The starting design is a 65-residue minibinder that lays two helices against a bacterial cyclophilin-like domain-containing protein.

Target sequence: MPLMPQTTFAQQQTPSNGQERGMNISMLAGDKVVTFHLEDSATTRDFVAMLPLELRLEDYAATEKIGTLPRKLDVSGAAAGSTPVEGDIAYYAPWGNLAIYHKGFEYSPGLVRLGRIKSGIETIRKPGAVAVRFEVTKD

Starting design: MNEKERKEAEEQIKNNREQLKILAEQLEFMLASGDFDDDMFRRFLKGLRNLIEEMKEFEEELKKQ

The binder's first helix runs along the target strand holding E58, D59 and Y60 and reaches target W95. Its second helix faces target A61, A62 and the loop from K103 to P109, while binder R43 forms a salt bridge with target E64. Every structure here, and every gain, loss or tie, is an estimate from computation rather than a measurement. Each variant is built on the reference, the best design so far, and compared with it.

What does N50T do in the second helix?

Result: Predicted affinity is lower. Binder N50 hydrogen-bonds to the backbone of target A61, whereas threonine only grazes target A61, T63 and F105. Its shorter, branched side chain probably cannot reach the same partner. Binder M40 also loses contact with target W95.

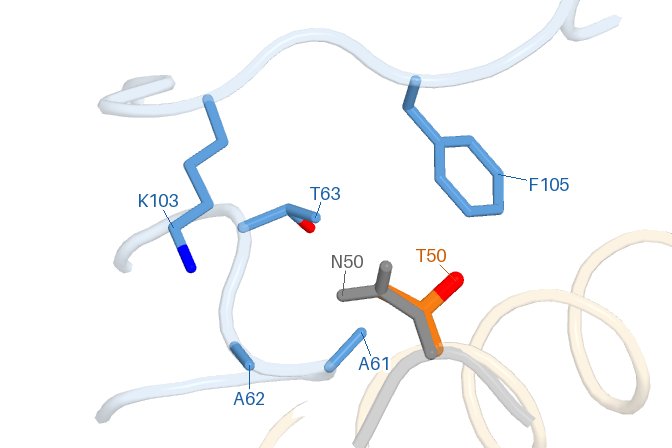
N50T near target A61, T63 and F105, with the old side chain gray, the new one orange and target residues blue. In every panel, a dashed line is a polar contact in that particular model; the text goes by what most predictions agree on, which may be fewer bonds.

How does Q19R/K46Q fare, with one swap in each helix?

Result: The calculation strongly disfavors it and finds no reliable pose. In the reference, binder Q19 hydrogen-bonds to the backbone of target A61 and A62, and binder K46 forms a salt bridge with target E106. This variant alone cannot show which swap is responsible.

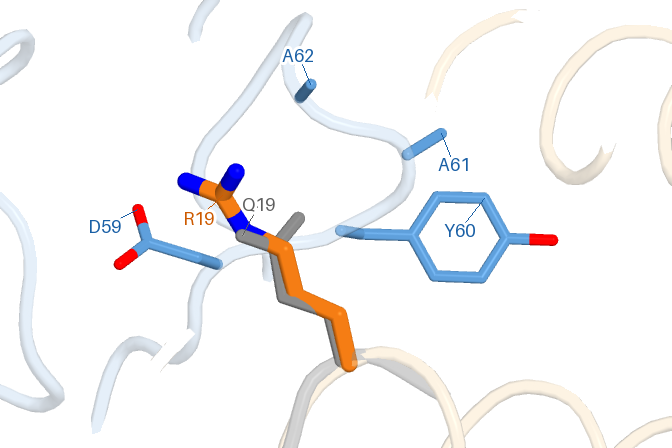
Q19R laid onto the reference pose, beside target D59, Y60, A61 and A62.

What happens with Q26N/L51I?

Result: Predicted affinity decreases sharply, and the binder's placement is uncertain. Binder Q26 normally hydrogen-bonds to target Y60 and lies against both it and W95, while binder L51 rests on target A61. A shorter amide or a differently branched leucine substitute could each spoil the fit.

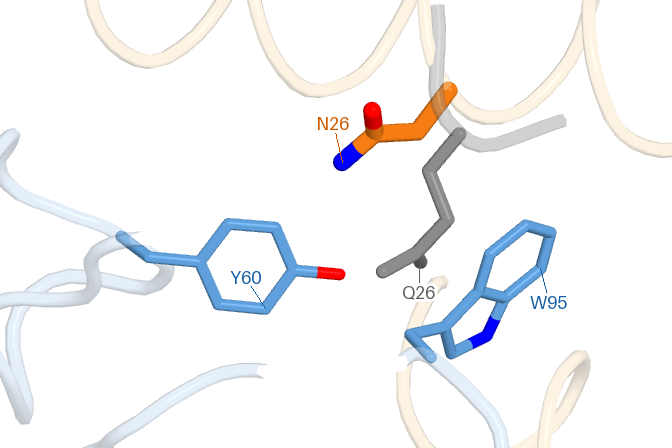
Q26N with target Y60 and W95.

What is the effect of E25D/K46A?

Result: Predicted affinity is higher, and this variant becomes the reference. Binder position 25 has no stable target contact with either acid. A46 gives up the salt bridge to target E106 but still lies against F105 and E106, and binder Q19 gains contact with target Y60. The bridge therefore appears dispensable. Alanine's preference for helices may help, but neither swap is tested alone.

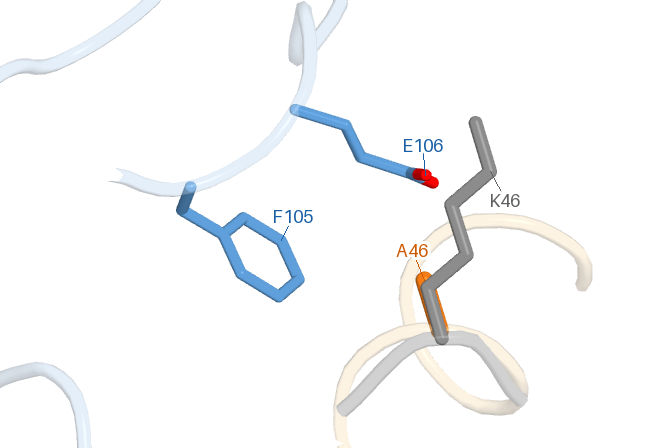
K46A with target F105 and E106.

What does an aromatic ring do in I22F?

Result: Predicted affinity is much lower. Binder F22 keeps isoleucine's contacts with target E58 and Y60 and adds I66. However, binder Q26 loses its hydrogen bond to Y60, Q19 loses contact with that ring, and N15 no longer nestles against target D59. The extra bulk seems to unsettle its neighbors.

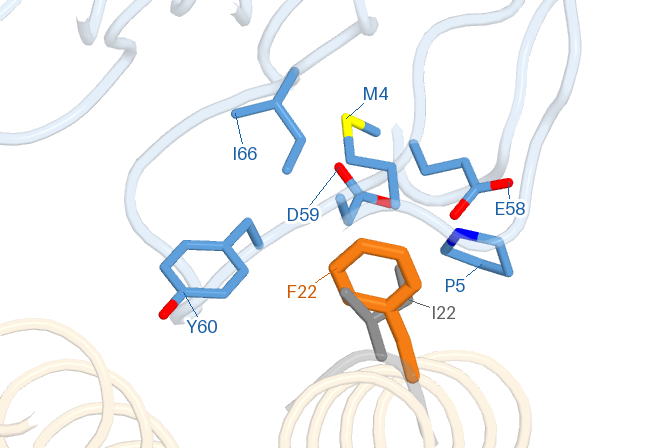
I22F among target E58, D59, Y60 and I66.

How does the second helix take M40V?

Result: The calculation favors it, so V40 is carried forward. Both methionine and valine sit against target P94 and W95, so the contacts do not explain the gain. A compact hydrophobic side chain may cover this patch with less flexibility to give up on binding.

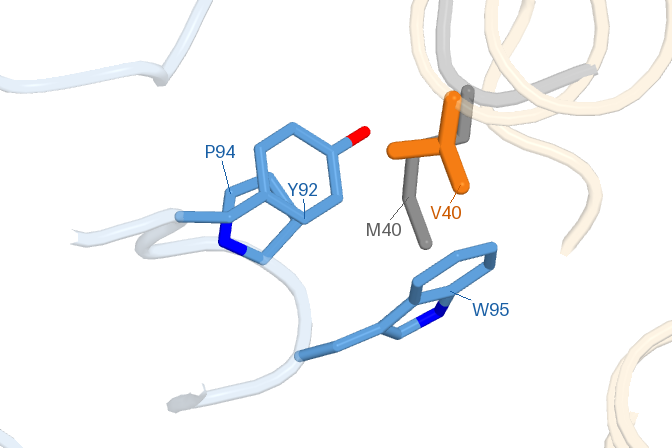
M40V beside target Y92, P94 and W95.

What comes of M30D/F44W?

Result: Predicted affinity decreases. Binder D30 keeps methionine's contact with target W95 and adds a hydrogen bond to it. Binder W44 also meets W95, whereas F44 only brushed target Y60. Meanwhile, binder Q26 loses both its hydrogen bond and its packing with Y60. That loss, or placing a charge against a hydrophobic ring, may outweigh the new contacts, though the two swaps cannot be separated.

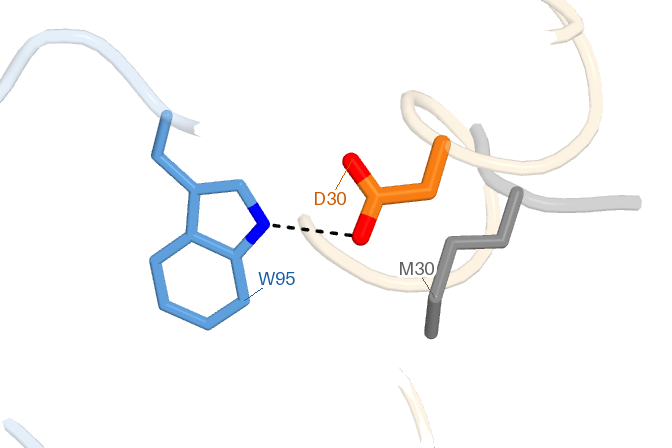
M30D next to target W95.

How does N15H/N50S compare with the reference?

Result: It is heavily disfavored by the calculation, which yields no trustworthy pose. Both binder asparagines make hydrogen bonds in the reference, N15 to target D59 and N50 to the backbone of target A61. Histidine may be too bulky, or serine too short, which would agree with N50T.

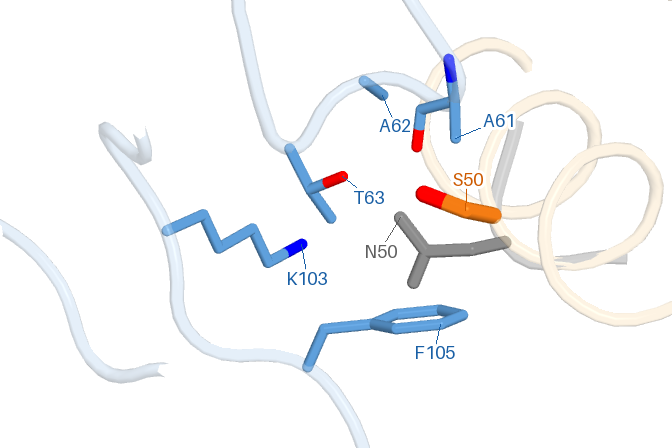
N50S laid onto the reference pose, near target A61, A62 and K103.

What follows from shortening an acid with E54D?

Result: Predicted affinity is essentially unchanged, and the reference keeps E54. Aspartate still touches target A62 but loses the salt bridge to target K103. That pair seems to contribute little, as is common for charges that water can also satisfy.

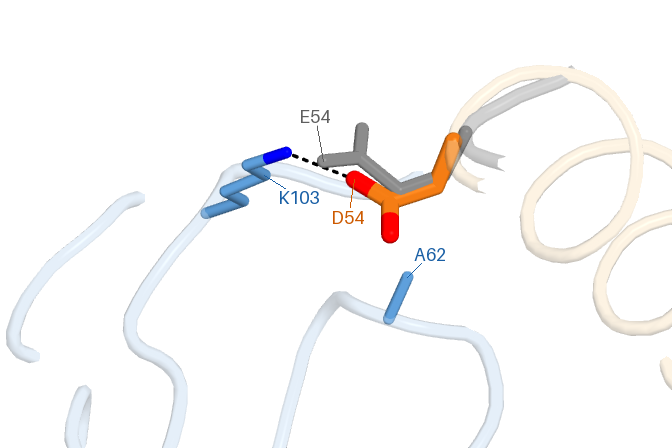
E54D with target A62 and K103.

What does L23V do in the first helix?

Result: Predicted affinity decreases steeply. Binder L23 rests against target Y60, which the shorter valine hardly reaches. Binder N50 gains a contact with target F105, but this apparently cannot replace the hydrophobic cover on the tyrosine.

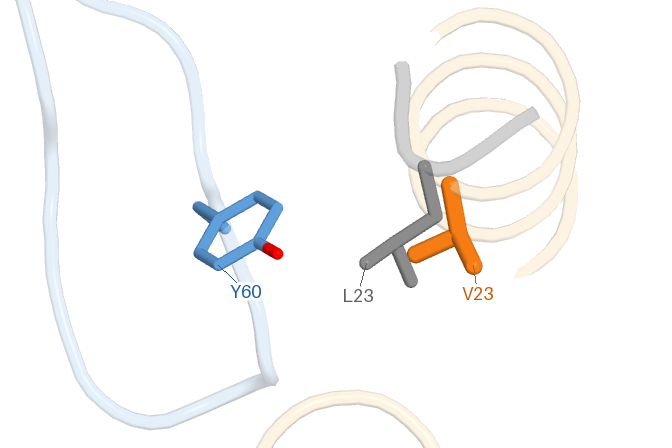
L23V beside target Y60.

What about lengthening an acid with D39E?

Result: The calculation strongly disfavors the swap. Either binder acid lies against target P109, and binder R43 even gains a hydrogen bond to target S108. These contacts leave the loss unexplained.

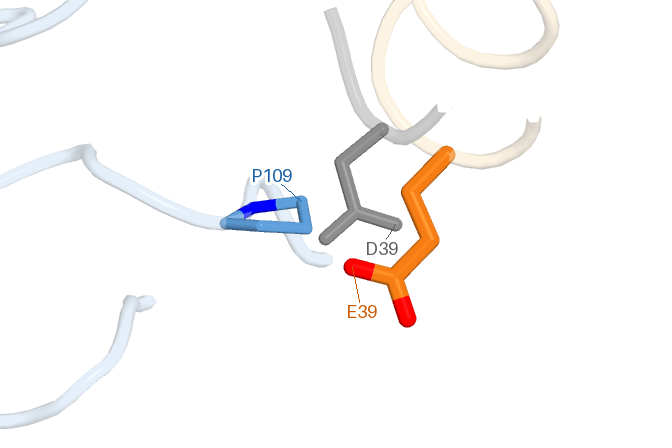
D39E beside target P109.

How does the combination Q19E/D39E behave?

Result: Predicted affinity is far lower. Binder E19 keeps the backbone hydrogen bonds to target A61 and A62 but brings a negative charge close to target D59. Both it and binder Q26 lose contact with target Y60. Binder N15 trades its packing on D59 for a hydrogen bond to the backbone of target G128. Repulsion is plausible, but D39E, still against target P109, is already very costly alone.

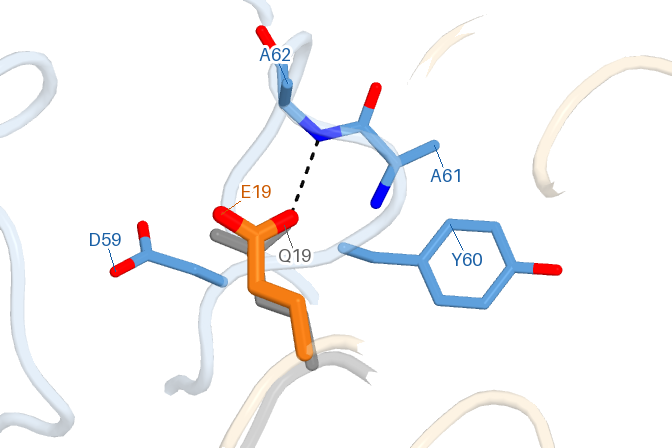
Q19E with target D59, Y60, A61 and A62.

What does a larger side chain do in L51F?

Result: Predicted affinity decreases greatly. Despite its size, binder F51 only skims target A61, where leucine sits snugly. Binder Q19 also loses target Y60, and binder M30 loses target W95, suggesting that the rigid ring disturbs how the helices lie.

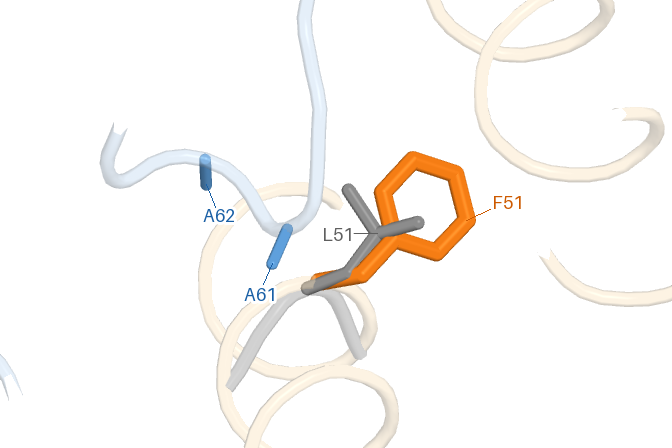
L51F near target A61 and A62.

What happens when I22F/Q26L changes two neighbors on the first helix?

Result: This variant is strongly disfavored by the calculation. Binder F22 touches target Y60 and I66 but leaves E58. Binder L26 keeps target W95, yet cannot hydrogen-bond to Y60 and no longer touches it; binder Q19 loses Y60 too. Since I22F is already costly without it, leucine's share is unclear.

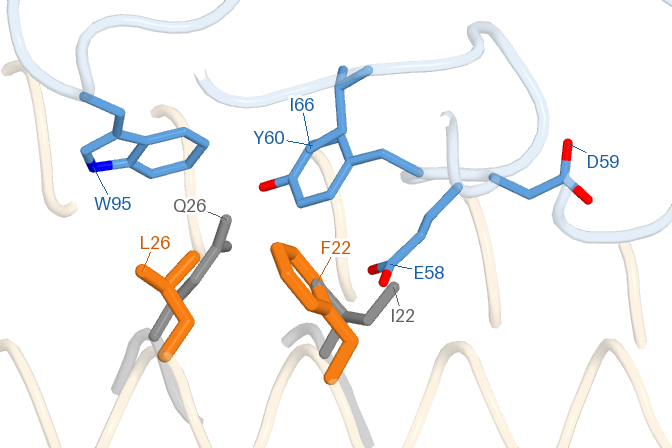
I22F/Q26L with target E58, Y60, I66 and W95.

What does Q19R do by itself?

Result: Predicted affinity is much lower, with no dependable pose. Arginine might seem a good partner for target D59, but binder Q19 fits against D59 and Y60 while bonding to the backbone of A61 and A62. The longer, charged group probably cannot copy that arrangement. This swap could by itself account for the Q19R/K46Q outcome.

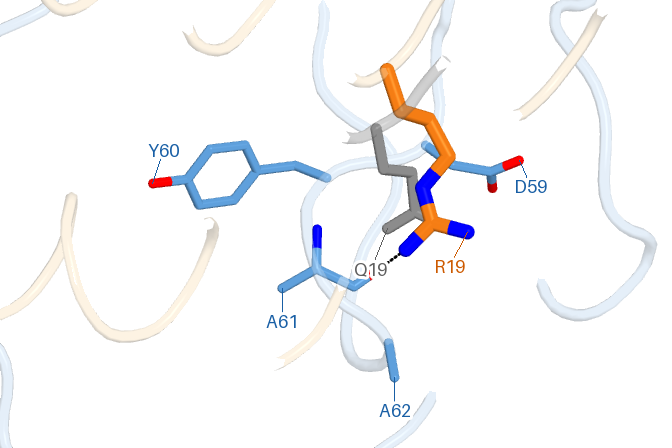
Q19R with target D59, Y60, A61 and A62.

What does a smaller side chain do in L51V?

Result: Predicted affinity is lower. Binder V51 still meets target A61, but binder V40 loses target P94 and W95, and binder Q19 loses target Y60. Binder R43 gains contacts with target F105 and S108. Together with the isoleucine and phenylalanine variants, this suggests that leucine's particular shape helps seat the whole binder.

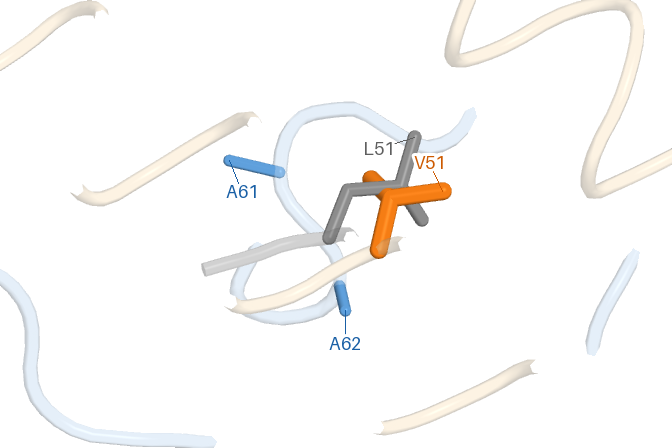
L51V near target A61 and A62.

How does the hydrophobic swap Q19L fare?

Result: The calculation disfavors it by a wide margin. Leucine cannot make glutamine's hydrogen bonds to target A61 and A62, and the binder shifts, leaving L19 against target D59 and P127. Binder N15 loses D59 and binder I22 loses target E58, while binder Q26 now bonds to the D59 backbone. The neutral amide at position 19 appears to hold the helix in register.

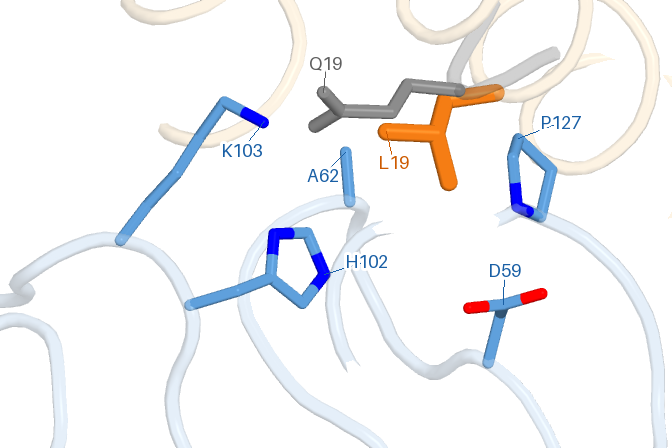
Q19L, with the old binder laid onto the new pose, near target D59, A62 and P127.

What is the effect of N15S?

Result: Predicted affinity increases, and the variant becomes the reference. Binder S15 keeps the hydrogen bond to target D59 while shedding asparagine's packing against D59 and P127. Binder Q12 touches P127 in this design. A small hydroxyl may supply the bond with less crowding, which also fits the poor showing of the histidine variant.

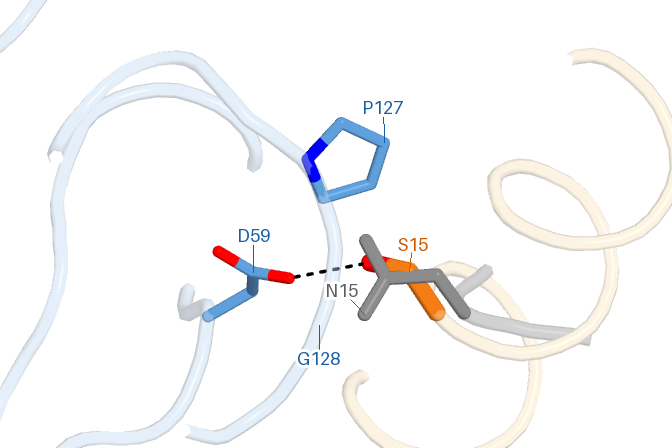
N15S with target D59, P127 and G128.

The best design overall carries N15S/E25D/M40V/K46A. Its predicted affinity is far higher than that of the starting design, and its interface is modelled with confidence.

Final design: MNEKERKEAEEQIKSNREQLKILADQLEFMLASGDFDDDVFRRFLAGLRNLIEEMKEFEEELKKQ

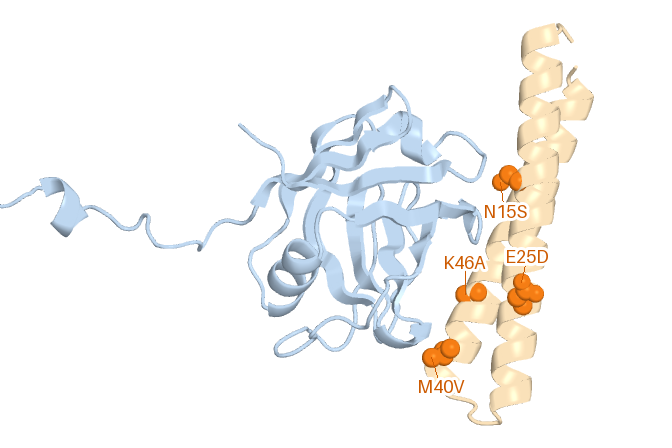
The final complex, with the target pale blue, the binder pale orange and side chains that differ from the start as orange spheres.

What does this target want from a binder?

The predictions favor a close fit around the target stretch from D59 to A62. On the binder's first helix, that means a small hydrogen-bond donor at 15, glutamine at 19 to bond to the backbone, and I22, L23 and Q26 around target Y60. On the second, they favor N50 and L51 against target A61, a compact hydrophobic residue at 40 against target P94 and W95, and aspartate over glutamate at 39. Binder F29 on W95 and the salt bridge from binder R43 to target E64 persist, though neither residue is varied.

The salt bridges from binder positions 46 and 54 appear optional. The predictions argue against aromatic bulk at 22 or 51, shorter side chains at 23, 50 or 51, and charged or purely hydrophobic replacements at 19. New contacts are not favored when they come at the expense of the binder's hold on target Y60.